# Mutating a minibinder against thioredoxin

The target is thioredoxin from Pseudomonadota.

Target sequence: MSEHNAVKTVSDASFESDVLQASQPVLLDFWAQWCAPCKQIAPILEELAQTYQGVQIAKINVEQHPATAARFGVRGIPTLILFKNGAVVEQIVGAPSKAKLEAFLEQHLSL

Starting binder: SPFYYDSELSEEERDAFIAELIEAELEYYEEAKEEVLNSDDFDEKRLKEIEEEEKEFLKYYRRFMRRVRRRMQ

Predicted structure:
């Protein structure tokens, strides 16, 4: 049984508290049920959530919660945005490989 | 701030936003099928999977468009 968090579900209403006010970096996945490439990366994100303790991996459904996606100018899904200390650090548009996601996290979580 | 957008969306604004994402998803299916068809190692199983996913997506697309049309009446 894993002690690591699963991918956390975020809504437009919880975005401020769950993401911008979070005490650790948040990698936020913008997705929809009808999005095939979103489904390709979902299992990768679940695995990374169990592996990396220095980041909270989260997801927000853009059909149910479109205001956050619009606020950050999301024009295609999946889009992954890394937030640190309430600010956007970097983003990935499209469905990256696991290796690209791992390199991305290692680059931005290292001190 | 360049990262702020109206925190509430009208139904019209929501539909316009979702429509842009739907267009990107249509492009995904065309590109994914072309990639398989142009591959040296033709993967018939992968092509069938993409076509089934596209079929399910098109059901959503038609339902979305009906909803948009009803709102405009």
């Amino acid at each position: 049984m894993s002690e690591h968090n699963a991918v956390k579900t975020v809504s437009d209403a919880s975005f401020e508290s769950d993401v911008l006010q979070a005490s650790q970096p948040v990698l936020l996945d913008f997705w929809a049920q009808w999005c095939a490439p979103c489904k390709q990366i979902a299992p990768i994100l679940e695995e990374l959530a169990q592996t990396y303790q220095g980041v909270q991996i989260a997801k927000i459904n853009v059909e149910q919660h479109p205001a956050t996606a619009a606020r950050f100018g999301v024009r295609g899904i999946p889009t992954l945005i890394l937030f640190k200390n309430g600010a956007v650090v970097e983003q990935i548009v499209g469905a990256p490989s696991k290796a690209k996601l791992e390199a991305f996290l290692e680059q931005h979580l290292s001190l | 701030s360049p990262f702020y957008y109206d925190s509430e969306l009208s139904e019209e604004e929501r539909d316009a936003f979702i429509a842009e994402l739907i267009e990107a998803e249509l492009e995904y299916y065309e590109e994914a099928k072309e990639e398989v068809l142009n591959s040296d190692d033709f993967d018939e199983k992968r092509l069938k999977e993409i076509e089934e996913e596209e079929k399910e997506f098109l059901k959503y697309y038609r339902r979305f468009m009906r909803r948009v049309r009803r709102r405009m009446q």

All structures and binding effects here are computed predictions, and experiments might show something different.

## Trial 1: L21V + R46Q

The predicted effect of L21V + R46Q is strongly negative. In the parent, the best design so far, binder Leu21 rests against target Trp34, Val62, Arg75 and Gly76, while binder Arg46 only grazes target Gln40. The variant cannot be placed reliably. Valine may be too short to fill leucine's space, though the two mutations are not tested separately.

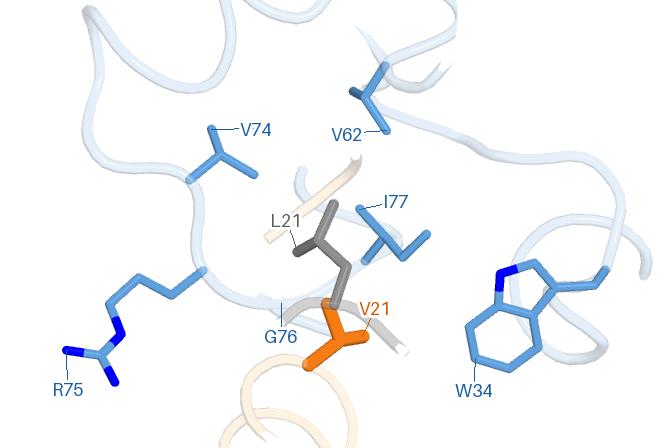
L21V near target Trp34, Val62 and Arg75, with the old side chain gray, the new one orange and target residues blue. Only one of the repeated predictions is pictured each time, with dashes for its possible hydrogen bonds; some don't hold up in repeat predictions, and the text doesn't count them.

## Trial 2: S7P + I18V

S7P + I18V is expected to give a much weaker binder. The parent's Ser7, in a loop, brushes target Ala67, and its Ile18 lies against target Glu63. No dependable complex emerges. Proline could restrict the loop, and valine offers less packing surface.

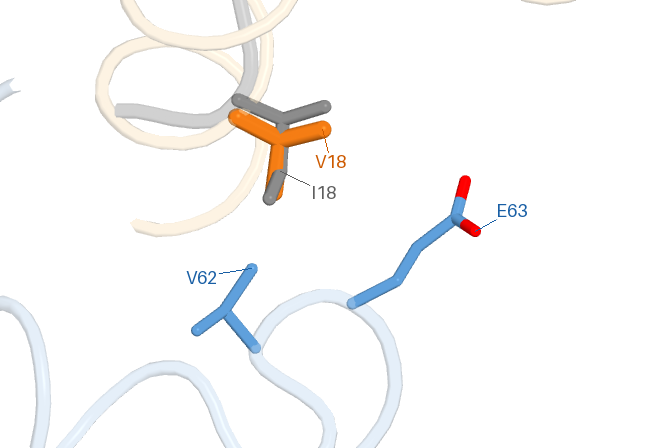
I18V beside target Val62 and Glu63.

## Trial 3: F17K + Y28V

This pair has a large negative predicted effect. Binder Phe17 covers target Pro66, Ala69 and Ala70, while binder Tyr28 meets target Pro37 and hydrogen-bonds to Gln40. The new contacts are uncertain, but lysine would bring charge to a nonpolar patch, and valine's side chain cannot hydrogen-bond.

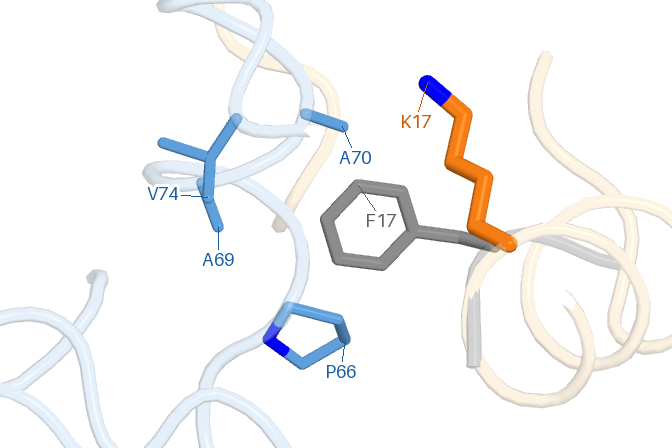
F17K overlaid on the parent's pose, near target Pro66, Ala69 and Ala70.

## Trial 4: I22M

With I22M, the design is expected to be a stronger binder, and it becomes the parent. Both side chains pack against target Trp34, but flexible, unbranched methionine may fit the indole ring better. The gain comes even though binder Tyr60 loses its hydrogen bond and packing with target Glu63.

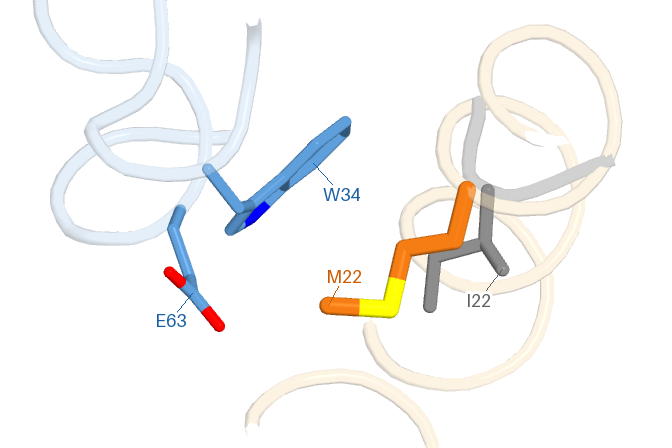
I22M beside target Trp34 and Glu63.

## Trial 5: L9Y + Y28L

For L9Y + Y28L, the predicted effect is strongly negative. The parent's Leu9 sits against target Pro66, Ala67 and Ala70, where tyrosine may be too bulky. Leucine at binder position 28 cannot keep the hydrogen bond to target Gln40. Without a trustworthy pose, both explanations are tentative.

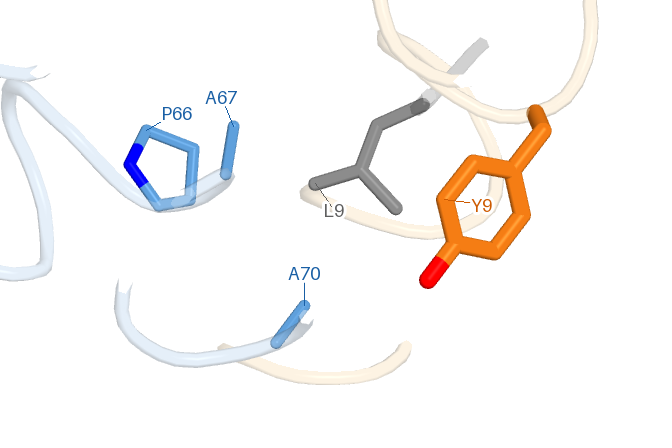
L9Y overlaid on the parent's pose, near target Pro66, Ala67 and Ala70.

## Trial 6: L9S

L9S is predicted to be roughly neutral, and the parent stays. Serine gives up leucine's contacts with target Pro66, Ala67 and Ala70 and makes no lasting ones of its own. A visible contact, it seems, need not contribute much.

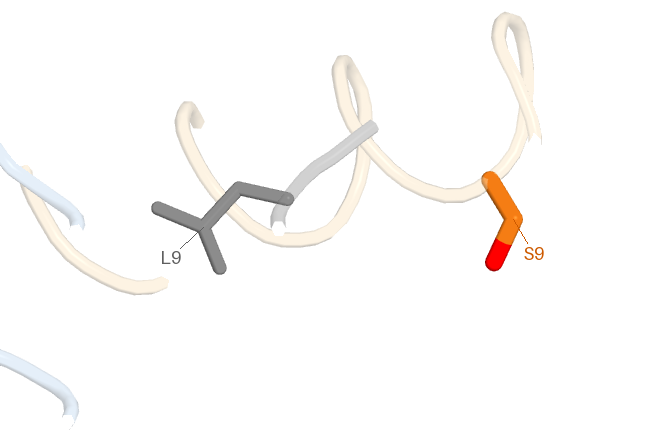
L9S, with the parent overlaid on the new pose and no target residue close enough to draw.

## Trial 7: E20K + E25K

A much weaker binder is expected from E20K + E25K. Binder Glu20 forms a salt bridge with target Arg75. Binder Glu25 lies against target Trp34 and Cys35 and hydrogen-bonds to the Ala36 backbone. The variant's placement is unresolved, but Lys20 could repel the arginine, and the Lys25 side chain cannot accept a hydrogen bond.

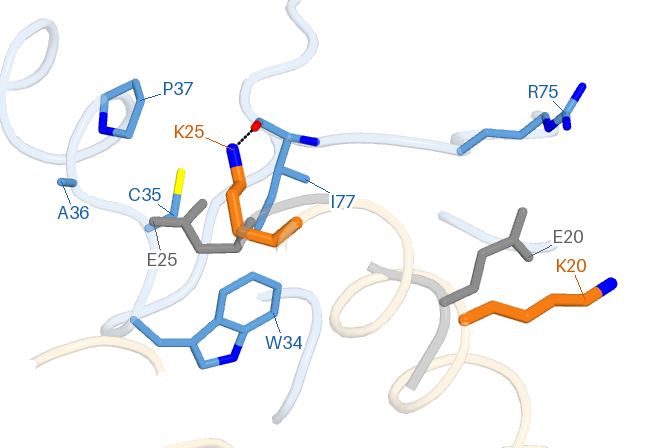
E20K + E25K near target Trp34, Cys35, Ala36 and Arg75.

## Trial 8: E25D + Y60F

The predicted effect of E25D + Y60F is strongly negative. Binder Asp25 still touches target Trp34 but loses Cys35 and the hydrogen bond to Ala36. Binder Phe60 keeps tyrosine's contacts with target Gln33 and Trp34. Aspartate's shorter reach is the likelier cause, although the missing tyrosine hydroxyl cannot be excluded.

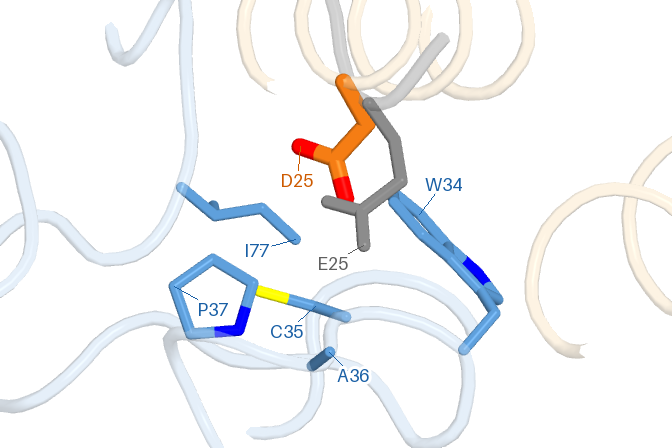
E25D beside target Trp34, Cys35 and Ala36.

## Trial 9: E25W

E25W alone is expected to make a much weaker binder. Tryptophan contacts target Trp34, Cys35 and Pro37 but lacks glutamate's bond to Ala36. Binder Tyr28 and Leu9 lose target Pro37 and Ala70, respectively, while binder Tyr5 gains target Arg71. The large ring probably disturbs how the binder sits.

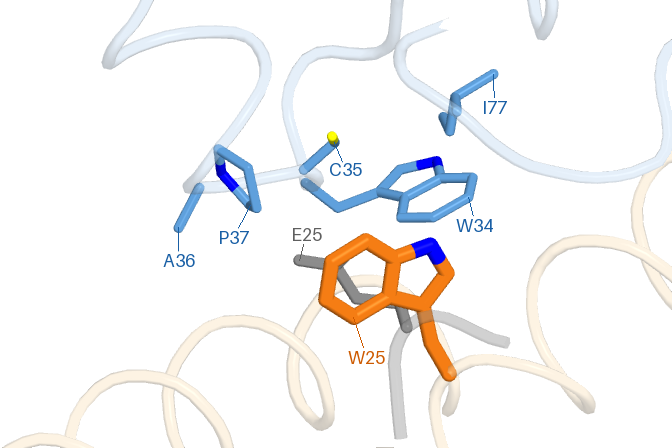
E25W among target Trp34, Cys35, Ala36 and Pro37.

## Trial 10: Y29L + Y60H

Here the predicted effect is negative. Binder Leu29 loses tyrosine's hold on target Ala36, and binder His60 keeps target Trp34 but loses Gln33. Both replacements are smaller and may leave this edge of the site less well covered.

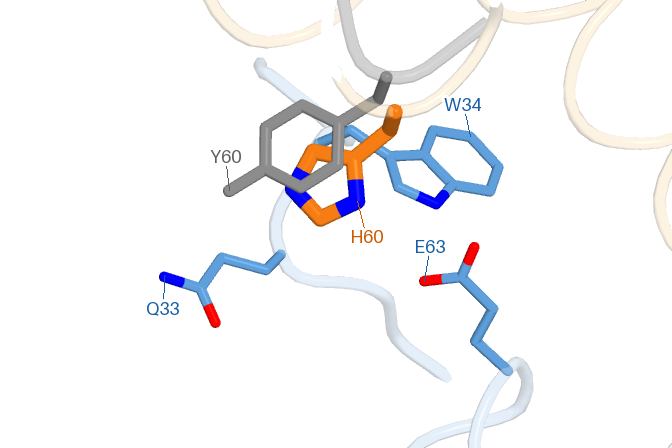
Y60H near target Gln33, Trp34 and Glu63.

## Trial 11: I18N + Y29H

The I18N + Y29H variant is expected to be a much weaker binder. Packing against target Glu63 and Ala36 fades to glancing contact at binder positions 18 and 29, respectively, and binder Leu9 loses target Ala70. One or both mutated positions may need more hydrophobic surface than these polar residues offer.

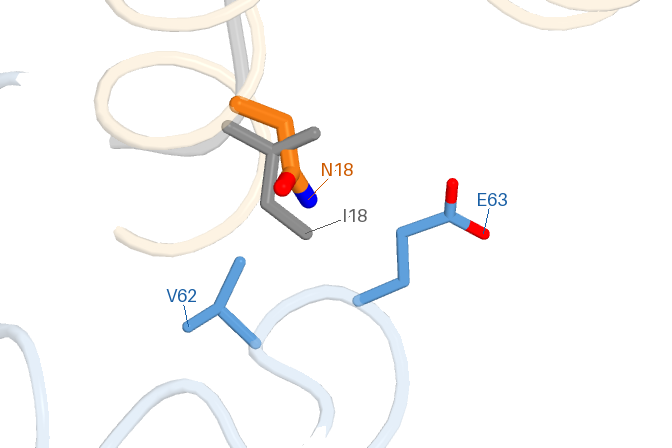
I18N beside target Val62 and Glu63.

## Trial 12: L21E + F57L

L21E + F57L has a strongly negative predicted effect. The parent's Leu21 and Phe57 both touch target Trp34, and the variant finds no convincing pose. Burying a carboxylate near target Trp34 and Val62 would probably be costly, and removing the binder's aromatic ring may add to that.

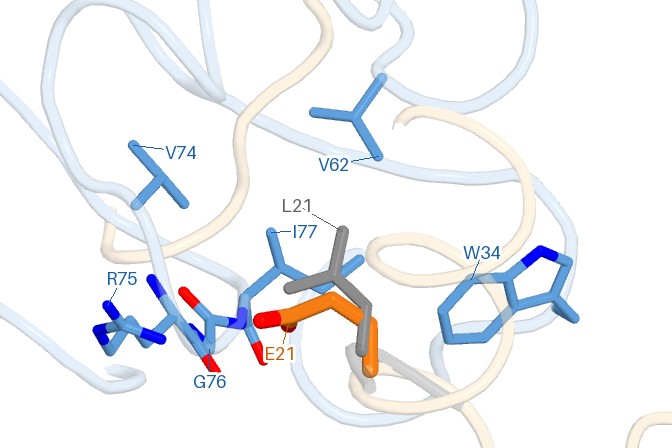
L21E overlaid on the parent's pose, among target Trp34, Val62, Arg75 and Ile77.

## Trial 13: L21F + M22Y

A weaker binder is expected with L21F + M22Y. Binder Phe21 keeps leucine's partners and adds target Val74 and Ile77. Binder Tyr22 packs and hydrogen-bonds with target Trp34 and Glu63, where methionine only touched Trp34. Elsewhere, binder Tyr5 gains target Arg71 and binder Leu9 loses target Ala70. These mostly richer contacts do not explain the result.

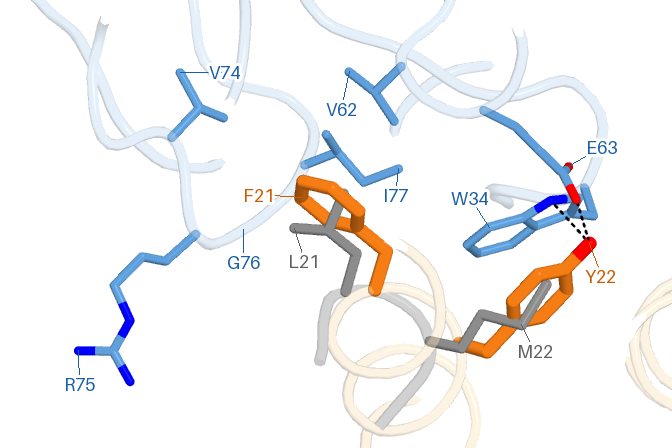
L21F + M22Y near target Trp34, Glu63, Val74 and Ile77.

## Trial 14: A19L + E25Q

The predicted effect of A19L + E25Q is about neutral, so neither is kept. Binder position 19 makes no lasting contact either way. Binder Gln25 retains target Trp34 but loses Cys35 and the Ala36 hydrogen bond. Unless Leu19 compensates, a polar side chain of glutamate's length may matter more than the charge or that bond.

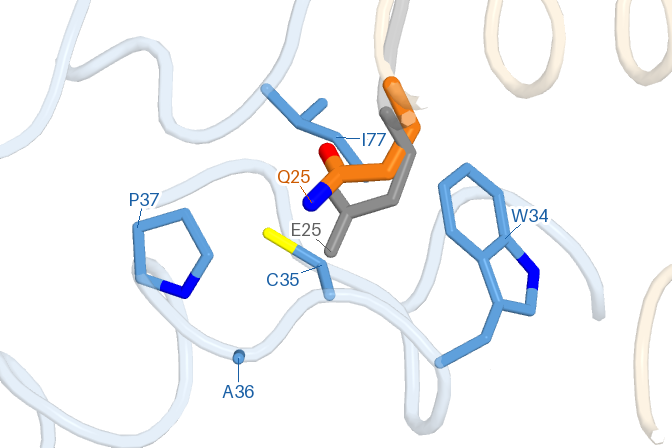
E25Q beside target Trp34, Cys35 and Ala36.

## Trial 15: D6Y + Y29F

The predicted effect of D6Y + Y29F is positive, and both mutations join the parent. Binder Tyr6 skims target Ala67, whereas aspartate had no steady partner. Binder Phe29 rests on target Ala36 as tyrosine did. The contacts change too little to explain the gain or assign it to either mutation.

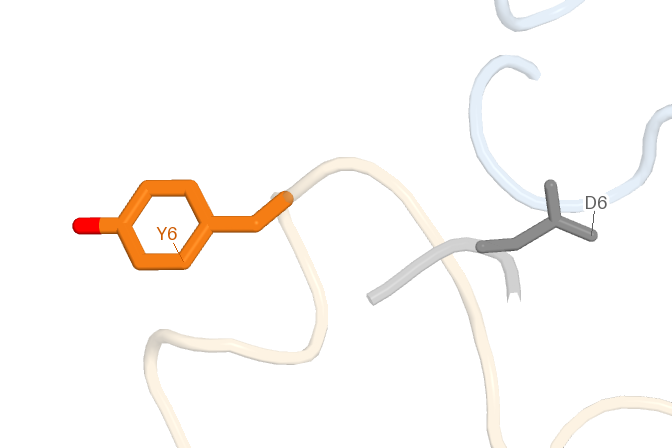
D6Y, with the previous parent overlaid on the new pose and no target residue close enough to draw.

## Trial 16: E8P + I18V

E8P + I18V is expected to yield a weaker binder. Binder position 8 has no stable target contact before or after, and binder Val18 still meets target Glu63. The cause is unclear, though this is the second unfavorable pairing of I18V with a loop proline.

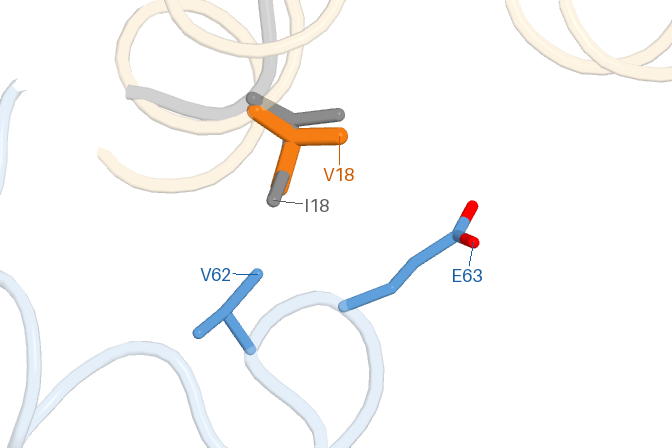
I18V next to target Val62 and Glu63.

## Trial 17: F17L + E20M

With F17L + E20M, a stronger binder is expected, and both mutations are carried forward. Binder Leu17 keeps target Pro66 but releases Ala69 and Ala70. Binder Glu20 hardly reaches target Arg75 in this parent, whereas Met20 packs against it, and binder Ile18 gains target Val62. Methionine may suit arginine's aliphatic stem, though either mutation could supply the benefit.

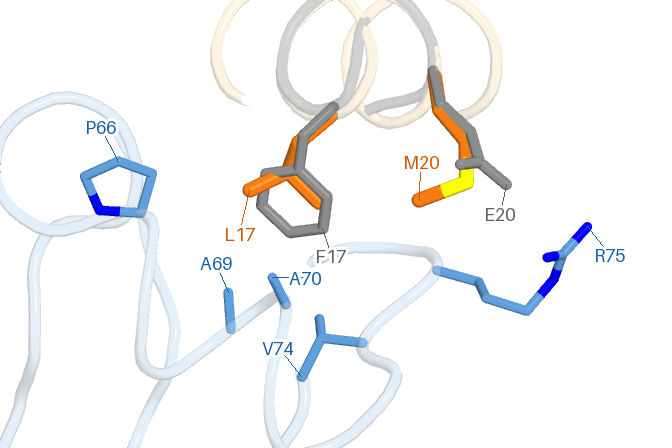
F17L + E20M near target Pro66, Ala69, Ala70 and Arg75.

## Trial 18: R14Q + M22F

For R14Q + M22F, the predicted effect is negative. Binder Gln14 stays on target Pro66 but loses arginine's hydrogen bond to the Glu63 backbone, while binder Phe22 still touches target Trp34. Binder Ile18 loses target Val62, and binder Tyr28 gains target Ala36. The lost bond or the rigid ring at position 22 could be responsible.

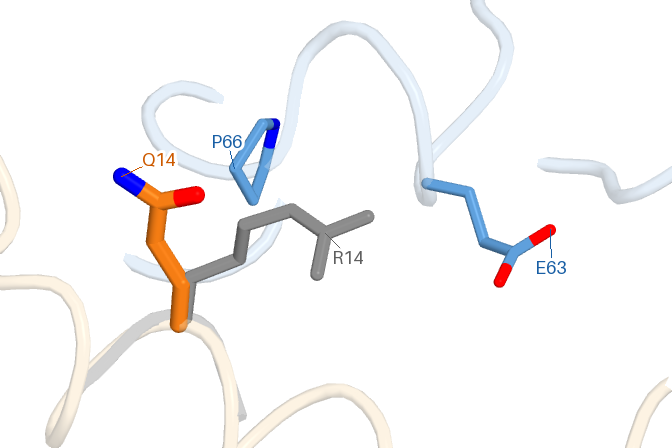
R14Q beside target Glu63 and Pro66.

## The final design and what the target wants

The best design comes from trial 17. It carries D6Y + F17L + E20M + I22M + Y29F, has a confidently modelled interface, and is expected to be a much stronger binder than the starting design.

Final sequence: SPFYYYSELSEEERDALIAMLMEAELEYFEEAKEEVLNSDDFDEKRLKEIEEEEKEFLKYYRRFMRRVRRRMQ

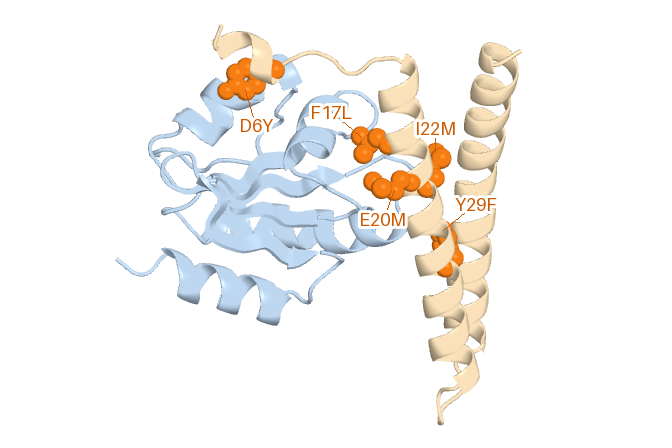
The final complex, with the target pale blue, the binder pale orange and side chains that differ from the start as orange spheres.

The predictions favor a hydrophobic surround for target Trp34, built from binder Leu21, Met22, Phe57 and Tyr60. Methionine at 22 is the only improvement isolated by a single mutation. Binder position 25 appears to need glutamate or the similarly sized glutamine. Aromatic rings are favored at binder positions 28 and 29, covering target Pro37 and Ala36, with Tyr28 also bonding to target Gln40.

Across the rest of the site, the favored binder places nonpolar Leu17, Ile18 and Met20 against target Pro66, Val62 and Arg75, respectively, and keeps its Arg14 bonded to the target's Glu63 backbone. Binder Leu9 appears dispensable.

The predictions argue against tryptophan at binder position 25. On the less certain evidence of paired mutations, they also disfavor aspartate or lysine there, charge at 17 or 21, a smaller or larger residue at 21, aromatic rings at 22, and smaller or polar replacements for Ile18 and the rings at 28 and 29. Fit appears to matter more than simply adding contacts.